# Nanobody substitutions against an L7Ae/L30e/S12e/Gadd45 domain protein

The target was a bacterial ribosomal protein L7Ae/L30e/S12e/Gadd45 domain-containing protein.

Target sequence: MDDIIRLAYKAGKLSIGRTQVMKSINRSKLIIMTYDFSSKEKFVKMFKKLGKSFLIIKKSKFQLGEVLNRDEVGIISINDENFFKLLKRRLEDDMVGCWAGSELSWDSKQ

Starting nanobody, numbered sequentially along the chain: QVKLQESGGGLVQPGESLTLSCAVSVRGFSRYDYGWYRQAPGKQREMVASIDSAGITEYLDSVKGRFTVSRDNTKNTVKLQMNSLKPEDTAIYYCNAGVNGIGIFLMYWGQGTQVTVSS

Here is the predicted structure of the unmutated complex.
């Protein structure tokens, strides 16, 4: 995941922080929030109404900042369909592996 | 691999009805949240109706009482009944599936079906 995030950043296809993400919301393909992003619940409700895909990742604001060679970063947006498709493919593969023990949502236990 | 295929769009007169249908190809159909969104030219896509895995529905205020969303877990279909259609309902209508995992919410979209209400 971090490699795709860095590539999207270098390509100018990443919005970083609350202000940039909201300015680019019409172009957004995937929003990524850290587990310690303090406004998560408010933003989740808004993104669902706008029809936007999102993740809440196990990284802290500090850890996501390190990925981008920046200070703390709580929220980013991928604004490119191709980078989103690459990330979505990995998330779908991880969902099969990660969700196998809890639910039938991915039919991993049929 | 979620695939969604909308059908039932067309040209109608004000006051008429249409039924949109969405055929969903996915494993575990009953686990997904579904919705209908619409987009008119030059406007932002907006949620029109949604139905979650428990069958709870929500509607855009301007369509409340006129539109009804439903899901059929046996046929893997989602429907939008649209009554009393108005010219402002003219848009491309998209079927949407939302998968909700632990810390993940991915949305999958159909190609859309055009609904045109003559003015």
């Amino acid at each position: 995941m971090d490699d795709i995030i860095r590539l999207a950043y270098k390509a100018g296809k990443l919005s970083i922080g609350r202000t940039q993400v909201m300015k680019s919301i019409n172009r957004s393909k995937l929003i990524i929030m850290t587990y310690d992003f303090s406004s998560k619940e408010k933003f989740v409700k808004m993104f669902k109404k706008l029809g936007k895909s999102f993740l809440i990742i196990k990284k802290s604001k500090f850890q996501l900042g390190e990925v981008l060679n920046r200070d703390e970063v709580g929220i980013i947006s991928i604004n490119d369909e191709n980078f989103f498709k690459l990330l979505k493919r990995r998330l779908e593969d991880d969902m099969v592996g990660c969700w196998a023990g809890s639910e039938l949502s991915w039919d991993s236990k049929q | 691999q979620v695939k969604l295929q909308e059908s039932g769009g067309g040209l109608v007169q004000p006051g008429e009805s249409l039924t949109l249908s969405c055929a969903v190809s996915v494993r575990g159909f009953s686990r997904y949240d579904y919705g209908w969104y619409r987009q008119a030219p030059g406007k932002q896509r907006e949620m029109v109706a949604s139905i979650d895995s428990a069958g709870i529905t929500e509607y855009l205020d301007s369509v409340k009482g006129r539109f009804t969303v439903s899901r059929d877990n046996t046929k893997n279909t989602v429907k939008l009944q649209m009554n009393s259609l108005k010219p402002e309902d003219t848009a491309i209508y998209y079927c949407n599936a939302g998968v909700n995992g632990i810390g993940i919410f991915l949305m999958y979209w159909g190609q859309g079906t055009q609904v045109t209400v003559s003015s």

All structures and changes in binding came from calculation, not experiment.

## I to L at position 104, F to V at position 105

These substitutions in the nanobody's CDR3 left predicted binding essentially unchanged. The pose shifted, and leucine added target L91 to isoleucine's contacts with L55 and M95. Valine kept the backbone hydrogen bond to target F54 but lost phenylalanine's packing against K48. Gain and loss may have cancelled, and the starting design remained the parent.

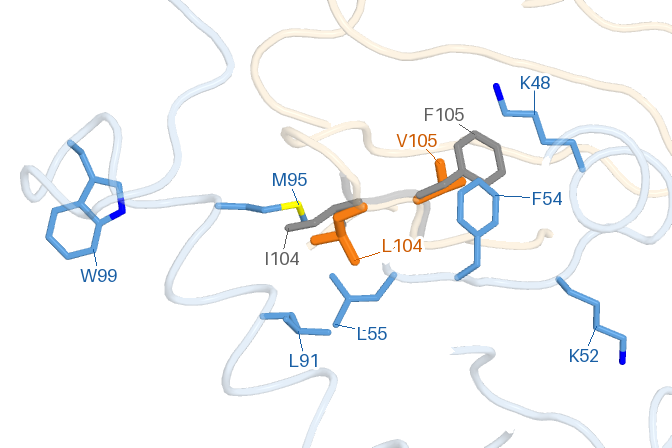
Substitutions at 104 and 105 near target F54, L55 and L91, with old side chains gray, new ones orange and target residues blue. The close-ups each come from a single predicted structure, whose polar contacts are dashed; the text counts only contacts that most of the models share.

## R to L at position 31, G to I at position 103

The variant was predicted to bind more weakly. In the parent, R31 in CDR1 formed a salt bridge with target E103, and G103 in CDR3 hydrogen-bonded to target I56, backbone to backbone. Leucine cannot form that bridge, but no reliable complex emerged to show which substitution mattered.

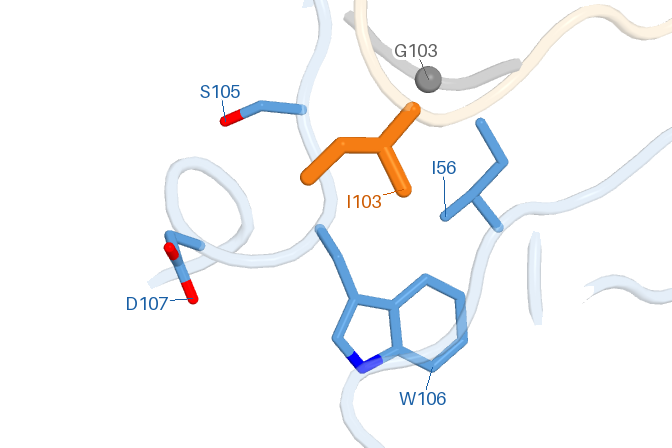
G to I at position 103, near target I56 and W106.

## N to D at position 100, G to M at position 103

The calculation disfavored this CDR3 pair. Binder N100 had only grazed target K48, while G103 had bonded to the target's I56 backbone. The variant's placement was too uncertain for contacts to explain the result.

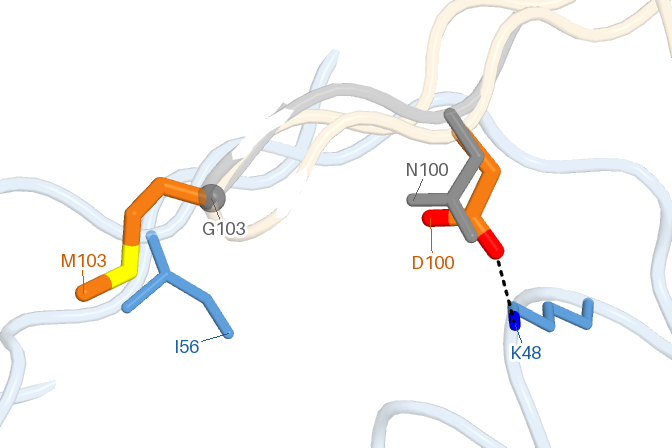
Substitutions at 100 and 103, with target K48 and I56.

## N to R at position 100, I to L at position 104, M to T at position 107

The modelled interaction got much stronger, and this variant became the parent. Arginine packed against target W106, despite lying near the like charge of K48, and leucine reached target L91. Threonine kept methionine's contacts with target G51 and S53 while adding hydrogen bonds to both, plausibly because its short hydroxyl side chain suited that loop.

As the pose shifted, framework Y37 gained bonds to the target backbone at K49 and G51, while framework Q44 lost its bond to target N26. No single substitution could be credited.

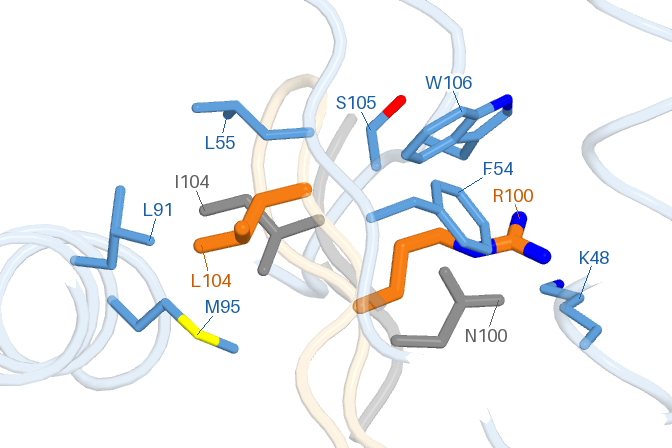
Substitutions at 100 and 104, near target K48, L55, L91 and W106.

## I to G at position 102, L to F at position 104

This pair was predicted to improve binding and was carried forward. Binder position 102 made only glancing contact before and after, and phenylalanine met the same hydrophobic target residues as leucine: L55, L91 and M95. Binder R100 gained packing against target E103. Glycine may have let CDR3 settle differently, though the contacts explained little.

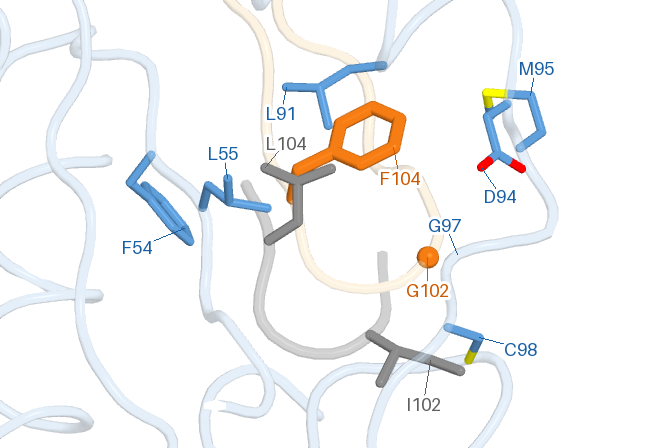
Substitutions at 102 and 104, near target L55, L91, M95 and C98.

## R to H at position 100, G to R at position 101, G to L at position 103

Predicted binding stayed about level, so the parent was retained. Histidine replaced arginine's salt bridge to target E103 with a hydrogen bond to K48. At 101, previously without steady contact, arginine paired with target E92, and leucine at 103 kept the backbone bond to target I56. In the shifted pose, binder Y108 lost its bond to target E92, so the variant seemed to trade one set of polar contacts for another.

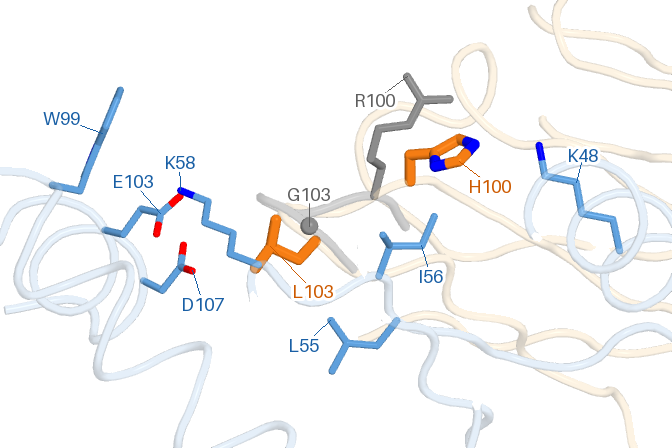
Substitutions at 100 and 103, near target K48, I56 and E103.

## G to I at position 103, L to T at position 106

These substitutions were predicted to impair binding severely. Isoleucine packed against target M95 and L104 but lost glycine's backbone bond to I56. Binder L106 had rested on target F84, K88 and L91, whereas the smaller, polar threonine reached only K88. Losing both a backbone link and hydrophobic coverage probably outweighed the new packing.

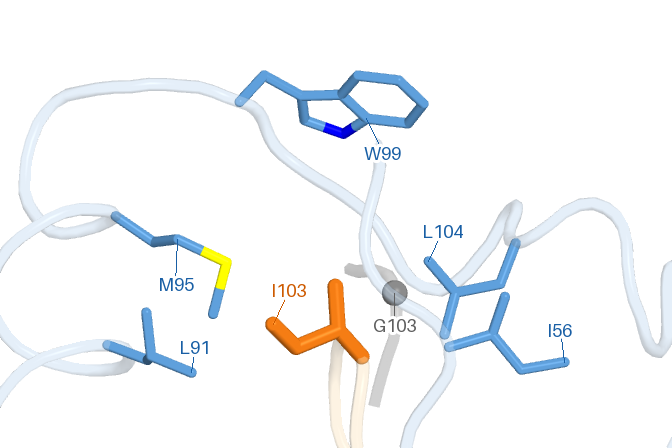
G to I at position 103, with target I56, M95 and L104.

## G to H at position 103, F to I at position 104

The variant was predicted to bind more tightly and became the parent. Histidine kept the backbone bond to target I56, packed against I56, W106 and Q110, and hydrogen-bonded to the target backbone at S105 and S108. A ring able to both pack and bond appeared well suited to this loop.

Isoleucine, the original residue at 104, retained phenylalanine's contacts and added target D94. Binder R100 also gained hydrogen bonds to target W99 and L104. The two substitutions' contributions were not separated.

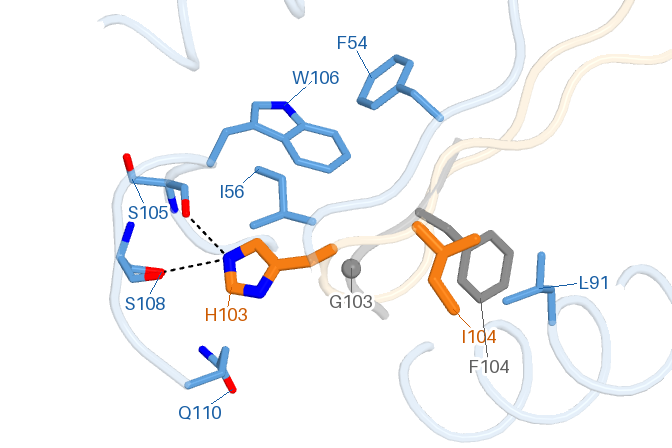
Substitutions at 103 and 104, near target I56, L91, W106 and Q110.

## R to Q at position 100, F to Y at position 105

The calculation showed no clear preference, and the parent stayed. Glutamine gave up the salt bridge to target E103 but kept packing against target W106 and added a hydrogen bond to it. Tyrosine reproduced phenylalanine's contacts with target K48, F54 and W106. The positive charge at 100 therefore seemed dispensable in this setting.

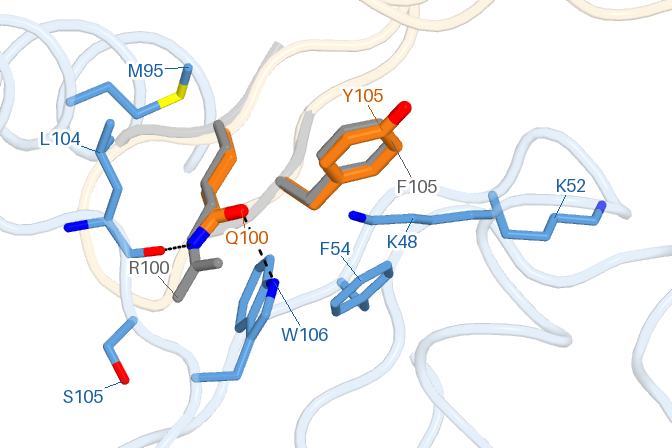
Substitutions at 100 and 105, near target K48, F54 and W106.

## N to G at position 96, H to N at position 103, Y to S at position 108

The modelled interaction got much weaker. Binder N96, at the base of CDR3, had only brushed target G51, and glycine made no lasting contact. Asparagine at 103 held on to target I56 but lost histidine's contacts with S105, W106, S108 and Q110. Serine lost tyrosine's bond to target E92 and most of its contact with K88. Both smaller side chains probably lacked the necessary reach.

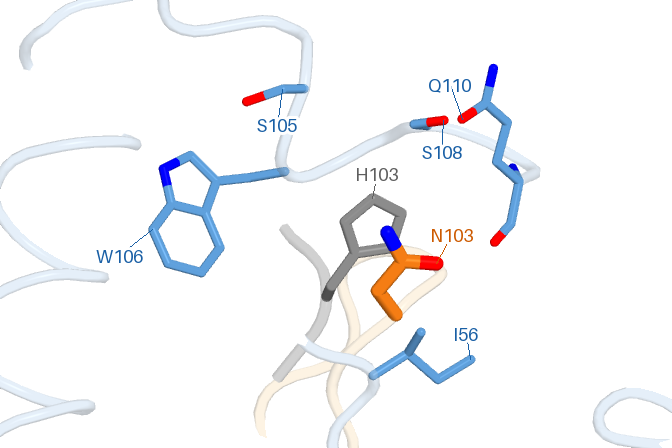
H to N at position 103, with target I56, S105, W106 and Q110.

## F to D at position 105, L to F at position 106, Y to F at position 108

This variant was strongly disfavored by the calculation, which found no dependable binding arrangement. Aspartate put a charge where a ring had packed against target F54 and W106. Phenylalanine at 106 may have crowded leucine's site by target F84 and L91, and at 108 it lacked the hydroxyl to bond with target E92. Any of these could have contributed.

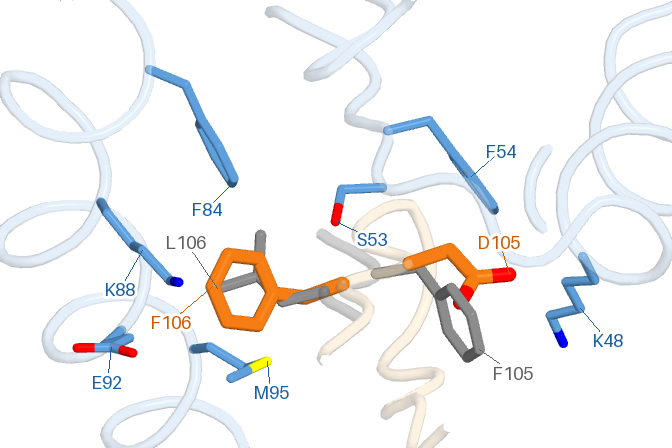
Substitutions at 105 and 106, laid onto the parent's pose near target F54, F84 and M95.

## V to I at position 99, G to T at position 101

Weaker binding was predicted for this pair. Isoleucine packed against target M95 and W99 as valine had. Threonine turned glycine's glancing contacts into packing against target M95 and C98 and a hydrogen bond to W99. However, binder R100 lost its bond to target W99 and its salt bridge to E103, suggesting that the larger neighbors displaced it.

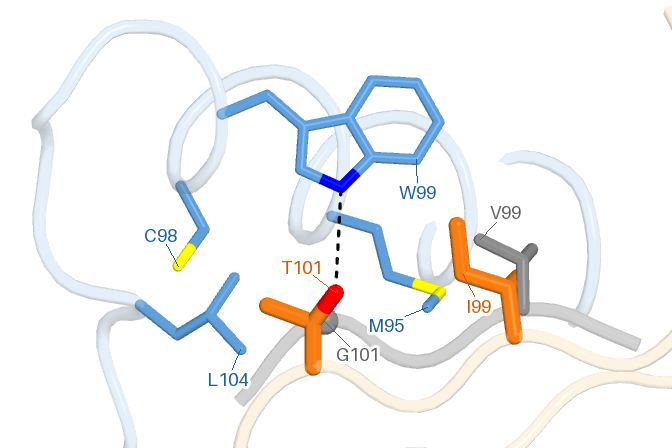
Substitutions at 99 and 101, near target M95, C98 and W99.

## I to V at position 104, F to P at position 105

Predicted binding fell sharply, and the complex could not be modelled with confidence. Valine offered less surface than isoleucine to target L55, L91 and M95. Proline lacks a backbone NH and may have broken the pairing with target F54, which valine and tyrosine at 105 had preserved.

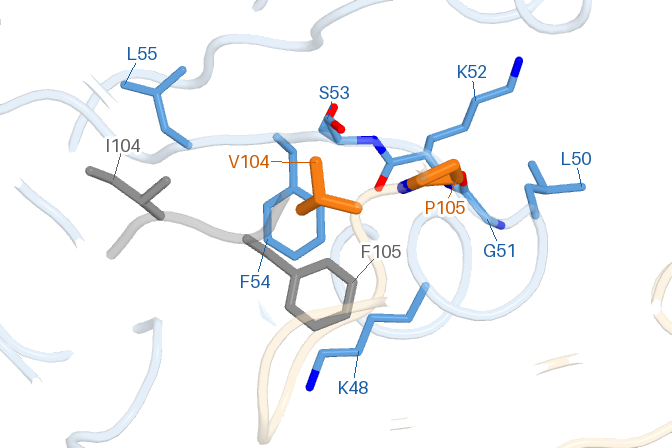
Substitutions at 104 and 105, laid onto the parent's pose near target F54 and L55.

## V to R at position 99, L to N at position 106

The variant was predicted to bind far more weakly. Arginine found no steady partner where valine had packed against target M95 and W99. Asparagine exchanged leucine's packing against target F84, L91, E92 and M95 for a hydrogen bond to K88, and the pose shifted. Polar side chains apparently suited this largely hydrophobic surface poorly.

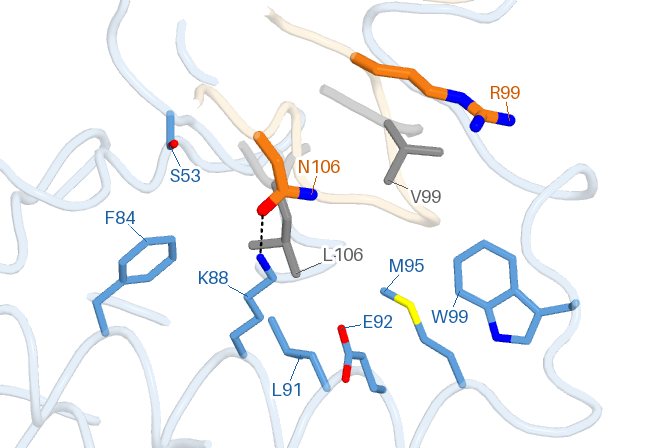
Substitutions at 99 and 106, near target K88, L91, M95 and W99.

## I to L at position 104, F to W at position 105, Y to R at position 108

Together these were predicted to impair binding. Leucine lost contact with target D94 and M95, and tryptophan kept target K48 and F54 but lost W106. Arginine gave up tyrosine's bond to target E92 and sat near the positive K88, probably adding repulsion to the reduced packing.

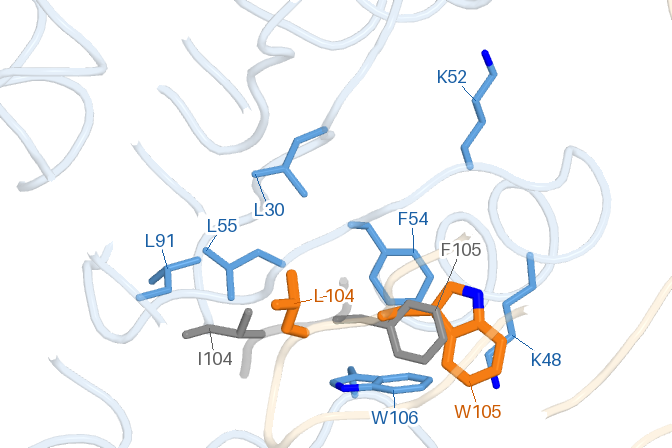
Substitutions at 104 and 105, near target F54, L55, L91 and W106.

## I to N at position 104, F to W at position 105

The modelled interaction weakened greatly. Asparagine touched only target L55, abandoning L91, D94 and M95, and tryptophan again missed target W106. A new salt bridge between binder E58 and target K49 did not compensate. A polar amide in isoleucine's hydrophobic site was a likely cost.

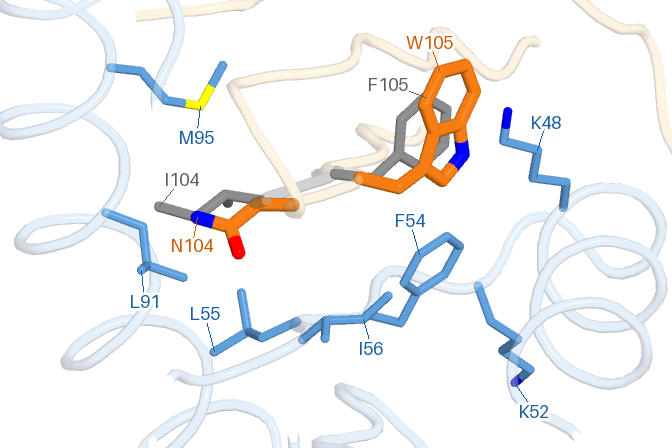
Substitutions at 104 and 105, near target F54, L55, L91 and M95.

## The best design and what the predictions favored

The best design carried R100, G102, H103 and T107, with the original I104 restored. It was predicted to bind much more tightly than the start, with a confidently modelled interface.

Final sequence: QVKLQESGGGLVQPGESLTLSCAVSVRGFSRYDYGWYRQAPGKQREMVASIDSAGITEYLDSVKGRFTVSRDNTKNTVKLQMNSLKPEDTAIYYCNAGVRGGHIFLTYWGQGTQVTVSS

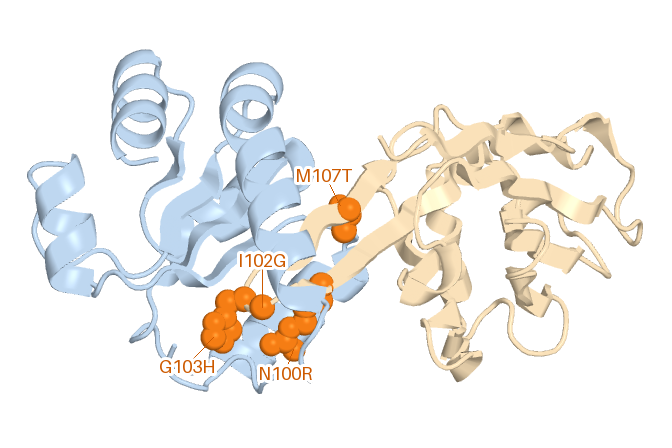
The final complex, with the target pale blue, the binder pale orange and side chains differing from the start as orange spheres.

The predictions favored a CDR3 whose backbone at 103 and 105 paired with target I56 and F54. Binder V99, I104 and L106 covered the hydrophobic surface around target L55, F84, L91, M95 and W99. Leucine or phenylalanine could also serve at 104, and phenylalanine or tyrosine at 105.

Around that core, the favored binder had histidine at 103 reaching the target's S105 to Q110 loop, threonine at 107 bonding to target G51 and S53, and tyrosine at 108 bonding to target E92. Position 100 accepted arginine or glutamine against target W106, and framework Y37 held the target backbone from K48 to G51.

Disfavored variants included those with polar residues at 99, 104 or 106, isoleucine at 103, aspartate, proline or tryptophan at 105, or a replacement for Y108. Because substitutions were always combined, these individual preferences remained inferences.